The target is a bacterial protein containing a limonene-1,2-epoxide hydrolase domain. Its site combines a helical surface with neighboring strands and loops, and the 85-residue minibinder meets it through binder helices 3 and 4. Every structure and outcome here is a computer prediction, untested by experiment.

Target sequence: MTSTPTEVVSSFITSIEGRDAAAAVAHLSSQCEYDNVPIGKVHGRKAVLDILDPLLGSCSTVEWPVLRQATAGNLVFNERLDRFEMAHGWVELEVAGVFEVTNGEITLWRDYFDLATYQNQLPGS

Starting binder: SDAEEIVEELENAEPESPEELLRVLKRLLRRAKKNGFSEKFIEFFERRVERLEDPENAEQVFKLAQMRMKDYGLYLKKIVEAEEQ

The predicted pose of the binder on its target:
């Protein structure tokens, strides 16, 4: 069954909400660019797994509701509220995401968010 | 315990540069290997050391570690706890 760009991105987000980093990165191309814009970029499935695994593994609940989404060809744009239940409390971020999907795989995952908002919710901030 | 000591040292390191973080992680990696920690526990350190040694990744790894050190500590503790079951 051929997945649309929208379906690929939805499955990716579902995997993250399931706290399954391996399933999430399976949706990425081998050379996917993950760009957490205020923090920096990494390339490749393994580098993304190295970020997602400890992040998701340190959460008890992950909720990434998509508030709005639009698709233009291979590009998927969404507005999300990314919520993570951590030991120190909930972290909640307003995120604008851009995804590029080619041949059923995400080749670009770029998230824009306010860094200070993230930092102010962390222990010792 | 050895795991508790490694986690505490990591959480308290407060590195001020990617180079300082790399030195801390290499030291803790050597201790983890010497004390026979699981592959998953060791892999946390190995992956970050490898990425810090790559100039394209070093700033990202450092910035993320500065923000998430307490969560890293919790993750490592959870690995040890899961393996004891």
């Amino acid at each position: 069954m051929t997945s649309t760009p929208t379906e690929v991105v939805s499955s990716f987000i579902t995997s993250i909400e399931g706290r399954d980093a391996a399933a999430a990165v399976a949706h990425l191309s081998s050379q996917c660019e993950y760009d957490n814009v205020p923090i920096g970029k990494v390339h490749g499935r393994k580098a993304v797994l190295d970020i997602l695994d400890p992040l998701l593994g340190s959460c008890s609940t992950v909720e990434w509701p998509v508030l709005r989404q639009a698709t233009a060809g291979n590009l998927v744009f969404n507005e999300r509220l990314d919520r993570f239940e951590m030991a120190h409390g909930w972290v909640e971020l307003e995120v604008a995401g851009v995804f590029e999907v080619t041949n059923g795989e995400i080749t670009l995952w770029r998230d824009y968010f306010d860094l200070a908002t993230y930092q102010n919710q962390l222990p010792g901030s | 315990s050895d795991a508790e000591e490694i986690v505490e040292e990591l959480e308290n390191a407060e590195p001020e540069s990617p180079e300082e973080l790399l030195r801390v992680l290499k030291r803790l990696l050597r201790r983890a290997k010497k004390n026979g920690f699981s592959e998953k526990f060791i892999e946390f350190f190995e992956r970050r050391v490898e990425r810090l040694e790559d100039p394209e990744n070093a700033e990202q790894v450092f910035k993320l570690a500065q923000m998430r050190m307490k969560d890293y500590g919790l993750y490592l503790k959870k690995i040890v706890e899961a393996e004891e079951q």

Each trial mutates the reference, the best design so far, and is compared with it. Target residues are marked as such; all others are the binder's.

Problem: On helix 4, Q60 lies against target G40 and V42, D71 against target M86, and Y72 against target P54. What does Q60→F/D71→S/Y72→F do?

Solution: The predicted effect is negative. F60 spreads across target N36, I39 through V42, and I51, while F72 keeps the proline contact. S71 only grazes the target, and K63 loses a hydrogen bond to the backbone of target P38. Broader contact at one position evidently does not guarantee a better design.

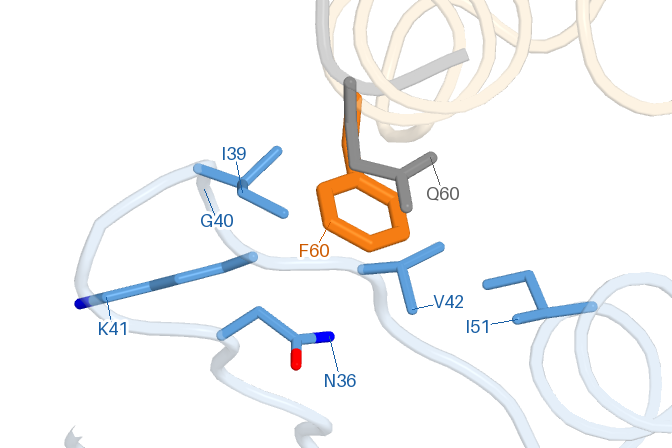
Q60→F near target N36, I39, V42 and I51, with the old side chain gray, the new one orange and target residues blue. In every panel, a dashed line is a polar contact in that particular model; the text counts only contacts that most of the models share.

Problem: M67 touches target I39, Y118, Q119 and L122, and D71 meets target M86. Y75, further along helix 4, hydrogen-bonds to target D53 and covers P54 and G57. How does M67→V/D71→L/Y75→N fare?

Solution: It ranks far lower. V67 keeps most of methionine's partners and L71 adds target L55, but N75 retains only target P54. Losing the broad tyrosine ring may be costly.

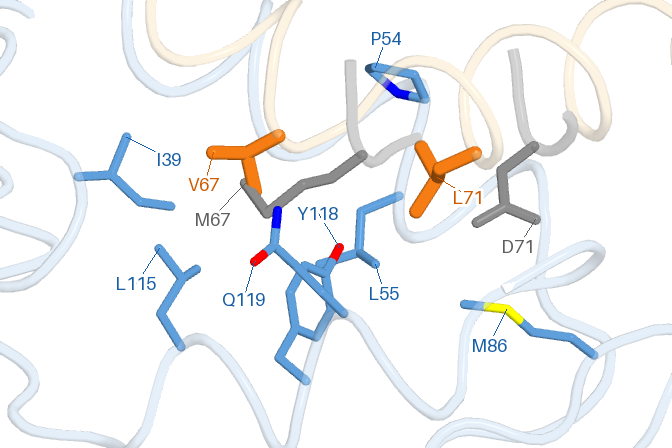
M67→V/D71→L near target I39, L55, M86 and Y118.

Problem: F44 on helix 3 rests against target P54. On helix 4, N57 grazes target V42 and R68 touches target L55. What follows from F44→L/N57→L/R68→K?

Solution: The calculation strongly disfavors it and finds no reliable binding arrangement. Shortening the side chains at 44 and 68 may remove support, though neither is tested alone.

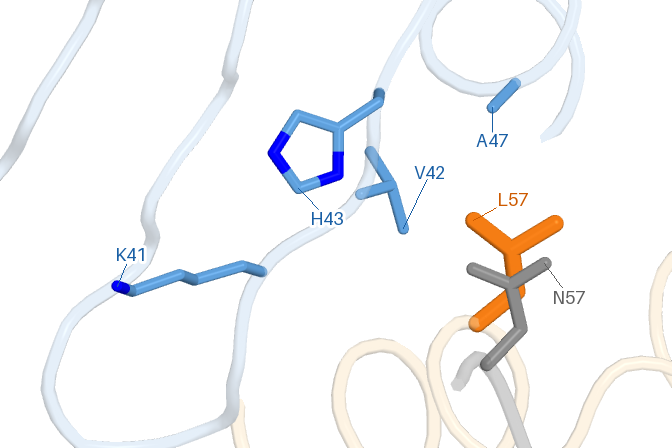
N57→L laid onto the reference pose, near target V42 and A47.

Problem: R48 on helix 3 hydrogen-bonds to the backbone of target D50, and L64 on helix 4 contacts target I51. What about R48→K/L64→S?

Solution: The predicted effect is strongly negative, leaving the binder's placement uncertain. Lysine preserves the charge but not arginine's hydrogen-bonding geometry, and small, polar serine is a poor partner for isoleucine. Either could matter.

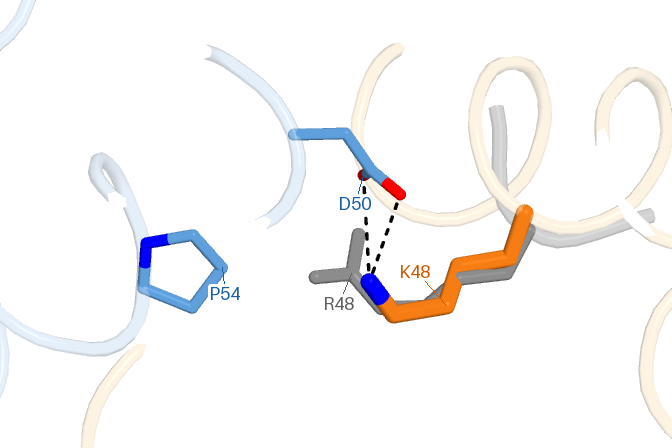
R48→K near target D50 and P54.

Problem: E43 on helix 3 has no lasting target contact, whereas Y75 meets target D53, P54 and G57. Where does E43→V/Y75→Q rank?

Solution: Far lower, with no dependable pose. Losing the ring at 75 is again a suspect, although valine's poor helix propensity could also contribute.

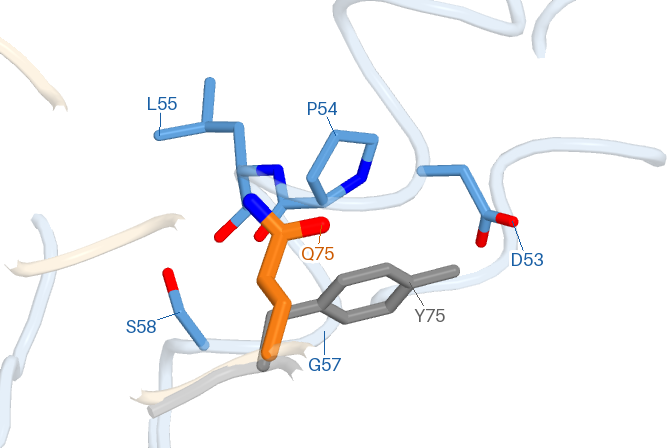
Y75→Q laid onto the reference pose, near target D53, P54 and G57.

Problem: F44, R48 and R68 meet target P54, D50 and L55, respectively. What happens with F44→D/R48→Q/R68→K?

Solution: This is heavily disfavored by the calculation, which cannot place the binder with confidence. Adding an acid and removing a positive charge plausibly clashes with a target helix carrying D50 and D53.

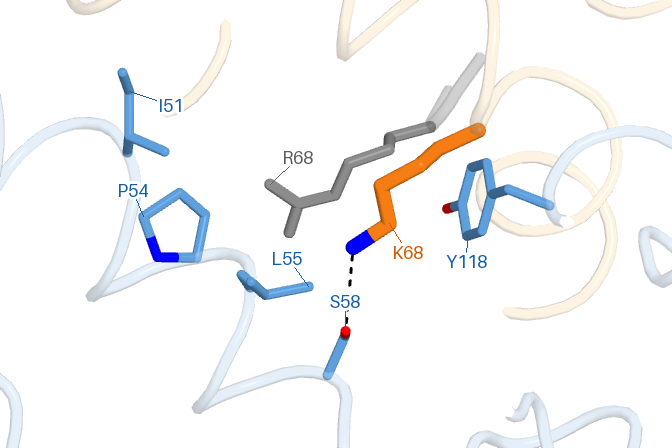
R68→K near target I51, L55 and Y118.

Problem: L64 touches target I51, and D71 touches target M86. How does L64→M/D71→E compare?

Solution: It ranks lower. M64 adds target I39, and E71 hydrogen-bonds to target Y118 and the L55 backbone. However, M67 loses target Y118 and Q119, and F44 loses target P54. Holding a longer acid against this oily surface may also carry a cost.

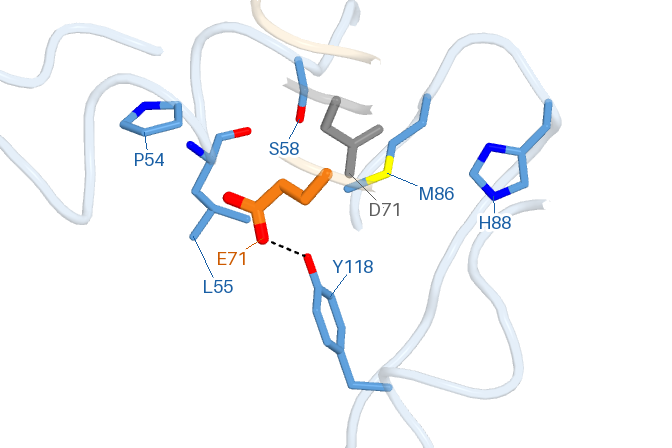
D71→E near target L55, M86 and Y118.

Problem: M67 sits among target I39, Y118, Q119 and L122, K70 touches target P123, and D71 meets target M86. What does M67→K/K70→R/D71→N bring?

Solution: The predicted effect is sharply negative, and no trustworthy pose emerges. Lysine at 67 would put a charge among largely hydrophobic neighbors, a plausible but unisolated cause.

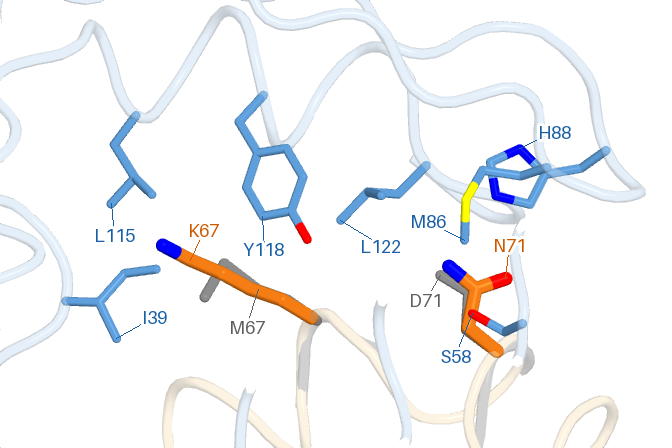
M67→K/D71→N laid onto the reference pose, near target I39, M86 and Y118.

Problem: E43 makes no stable target contact, F44 meets target P54, and N57 brushes target V42. What comes of E43→D/F44→L/N57→D?

Solution: The design ranks much lower and its pose shifts. Neither D43 nor L44 holds the target, D57 only skims target K46, and R68 and D71 lose target L55 and M86. The smaller side chain at 44 may have helped unsettle this arrangement.

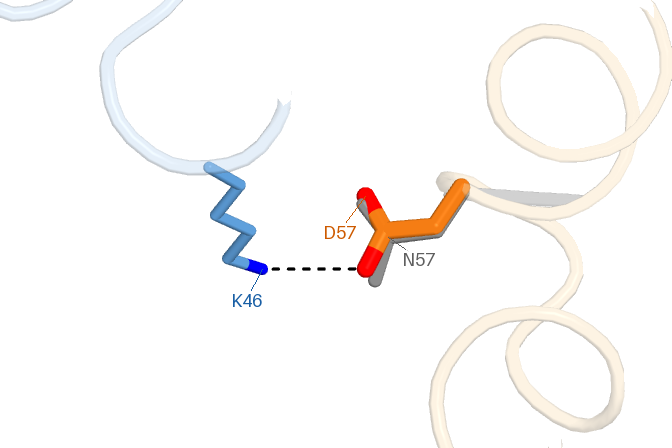
N57→D near target K46, with the old binder laid onto the new pose.

Problem: L64 contacts target I51 and D71 contacts target M86, while K78 on helix 4 sits near the like charge of target R19. What does L64→Y/D71→V/K78→R do?

Solution: The predicted effect is positive, and this becomes the reference. Y64 covers target I39 and I51 and hydrogen-bonds to target N36. V71 meets target L55. R78, still near target R19, touches target S58 and hydrogen-bonds to the G57 backbone. A ring at 64 and a compact nonpolar residue at 71 plausibly suit these hydrophobic partners, but the three mutations share the credit.

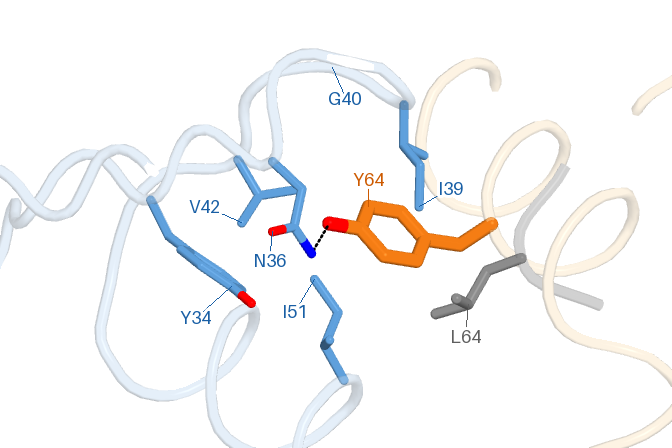
L64→Y near target N36, I39 and I51.

Problem: E50 on helix 3 makes only glancing contact with target K46, and V71 rests against target L55. How does E50→Y/V71→W fare?

Solution: The calculation disfavors it. Y50 finds no steady partner, while W71 reaches target L55, C59, F84, M86, Y118 and L122 and hydrogen-bonds to that tyrosine. These contacts do not explain the result; crowding, or losing an acid near target K46, might.

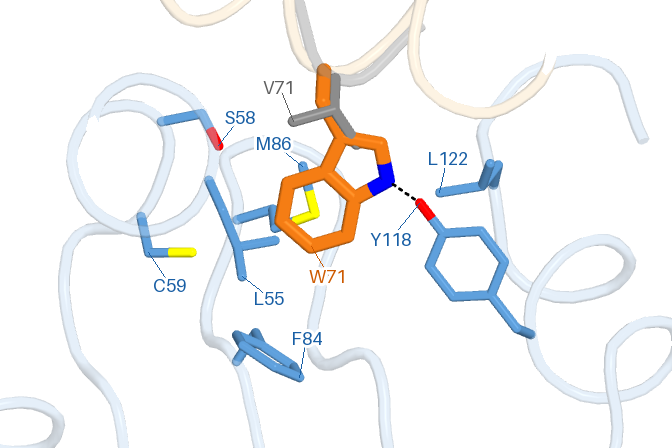
V71→W near target L55, F84, M86 and Y118.

Problem: Q60 touches target V42, and Y72 touches target P54. What about Q60→Y/Y72→V?

Solution: It ranks lower. Y60 adds target A47 and a hydrogen bond to target D50, but V72 no longer holds the proline. Aromatic rings stack well against proline, so that loss may outweigh the gains.

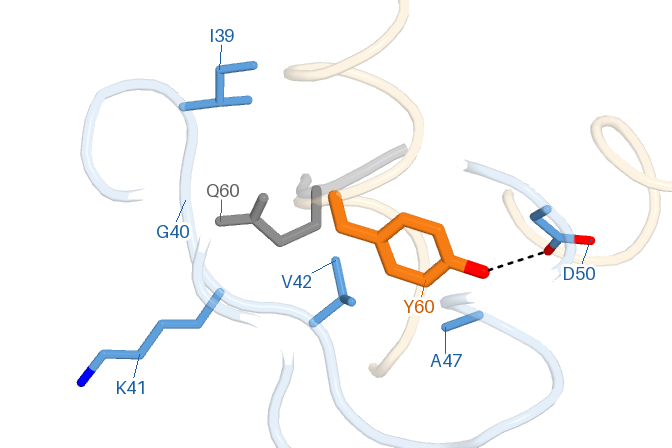
Q60→Y near target V42, A47 and D50.

Problem: M67 now contacts target I39 and L115, and R68 lies against target Y118. What is the effect of M67→V/R68→N?

Solution: The pair is favored by the calculation and carried into the reference. V67 keeps both partners and adds target Y118, to which N68 hydrogen-bonds. Y64 also gains a hydrogen bond to the target G40 backbone. Shorter side chains may let helix 4 settle more snugly. M67→V earlier appeared in a much lower-ranked design, so its companions evidently matter.

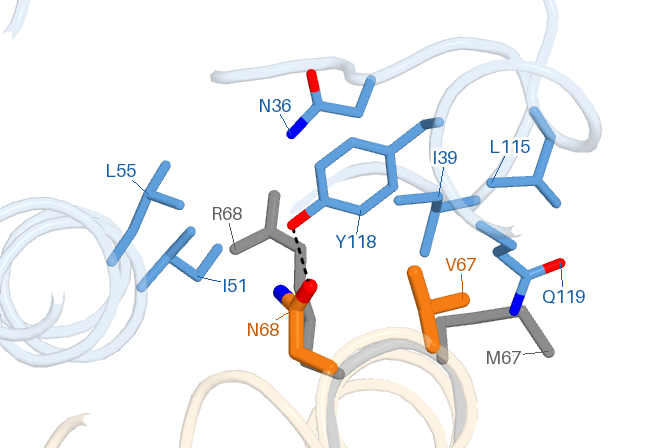
M67→V/R68→N near target I39, L115 and Y118.

Problem: Y64 covers target I39 and I51 and hydrogen-bonds to target N36 and G40. Y75 spans target P54, G57 and S58. Where does Y64→W/Y75→M land?

Solution: It ranks below the reference. W64 keeps the isoleucine contacts but neither hydrogen bond, and M75 keeps tyrosine's partners. Tryptophan may be too bulky, or flexible methionine may fit less well than a flat ring.

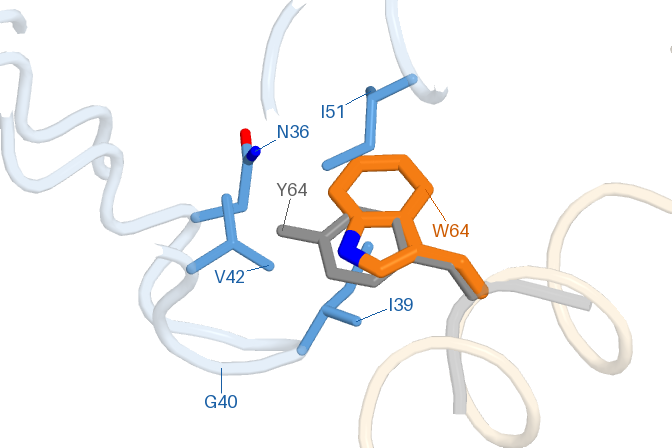
Y64→W near target N36, I39, G40 and I51.

Problem: N68 hydrogen-bonds to target Y118, K70 touches target P123, and Y72 meets target P54. What follows from N68→S/K70→L/Y72→G?

Solution: The predicted effect is negative. L70 preserves its contact, but S68 and G72 both lose hold of the target. They are probably too small, and glycine may also loosen the helix.

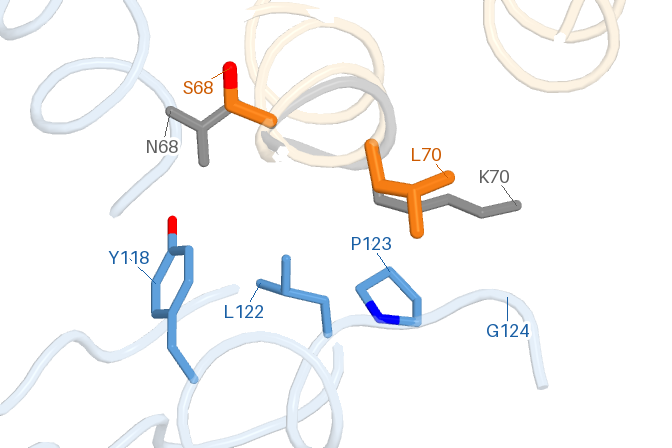
N68→S/K70→L near target Y118 and P123.

Problem: Y64 meets target N36, I39, G40 and I51. R78 hydrogen-bonds to the backbone of target G57 and C59, near target R19. What does Y64→H/R78→K do?

Solution: The ranking is essentially unchanged, and the reference stays. H64 still touches target I39 and I51, and K78 touches target G57 and S58. Both positions lose their hydrogen bonds, suggesting that these bonds matter less than the packing.

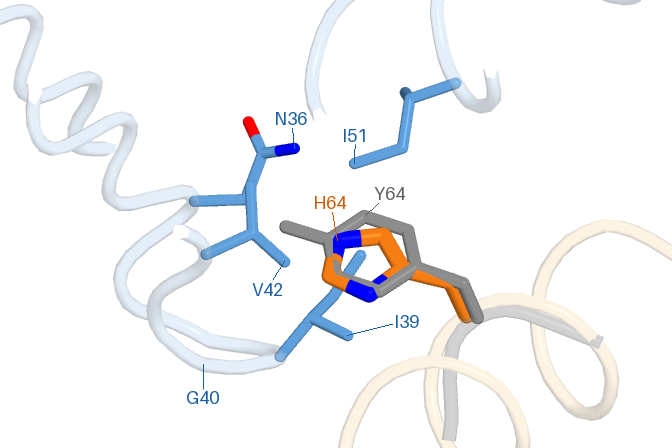
Y64→H near target N36, I39 and I51.

Problem: Q60 contacts target V42, N68 hydrogen-bonds to target Y118, and K77 on helix 4 has no regular target partner. How does Q60→E/N68→L/K77→R compare?

Solution: It is disfavored by the calculation. E60 adds target A47 and a hydrogen bond to the H43 backbone, L68 trades its hydrogen bond for contact with target I51, and R77 remains unengaged. R48 swaps its bond to target D50 for a salt bridge with D53. That rearrangement, or losing the bond to target Y118, may be responsible.

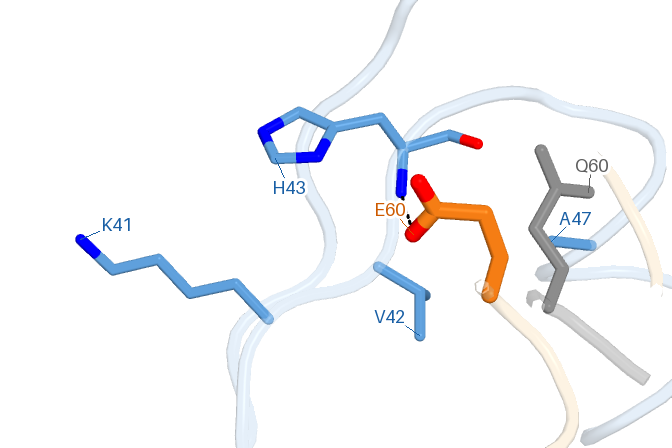
Q60→E near target V42, H43 and A47, with the old binder laid onto the new pose.

Problem: E8 on helix 1 has no persistent target contact, while R78 bonds to the backbone of target G57 and C59. What happens with E8→R/R78→K?

Solution: The predicted effect is about neutral, so the reference is kept. R8 stays out of the interface, and K78 again touches target G57 and S58 without hydrogen bonds. Position 78 seems to accept either basic residue.

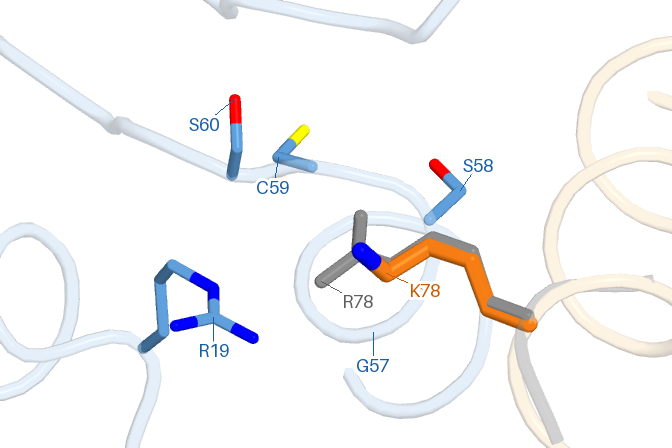
R78→K near target R19, G57, S58 and C59.

Problem: R47 and R51 on helix 3 both form salt bridges with target D50, R51 also touches target A47, and Y75 covers target P54, G57 and S58. What does R47→M/R51→K/Y75→E bring?

Solution: It ranks lower. M47 touches target D50 but cannot pair with its charge, and K51 keeps its bridge while losing target A47. E75 still meets target P54 and G57 and hydrogen-bonds to the S58 backbone. The missing salt bridge and missing ring are both plausible causes.

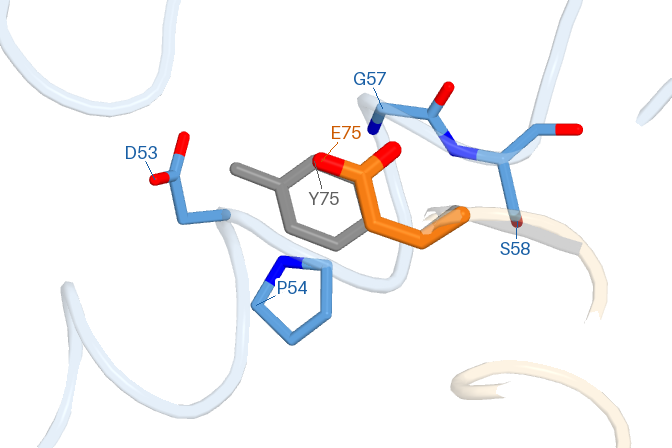
Y75→E near target D53, P54, G57 and S58.

The best design overall carries L64→Y/M67→V/R68→N/D71→V/K78→R. It ranks higher than the start, and its interface is predicted with confidence.

Final binder: SDAEEIVEELENAEPESPEELLRVLKRLLRRAKKNGFSEKFIEFFERRVERLEDPENAEQVFKYAQVNMKVYGLYLKRIVEAEEQ

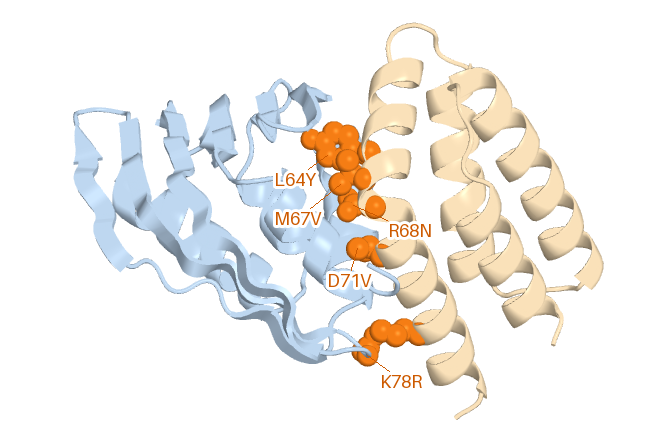
The final complex, with the target pale blue, the binder pale orange and side chains that differ from the start as orange spheres.

For this target, the predictions favor a largely hydrophobic helix 4 face with charged support from helix 3. Position 64 suits a moderate-sized ring, tyrosine or histidine, against target I39 and I51. Compact valines fit at 67, beside target I39, L115 and Y118, and at 71, beside target L55 and L122. Asparagine at 68 supplies a hydrogen bond to target Y118. Tyrosines at 72 and 75 cover target P54, and every trial replacing either ranks lower. Arginines at 47, 48 and 51 engage target D50, while E50 pairs with target K46. Position 78 accepts arginine or lysine.

The predictions discourage charge at 67, serine at 64, tryptophan at 64 or 71, very small residues at 68 or 72, and stripping positive charge from around target D50. Because the mutations come in groups, these preferences are inferences, and extra contacts alone repeatedly fail to raise the ranking.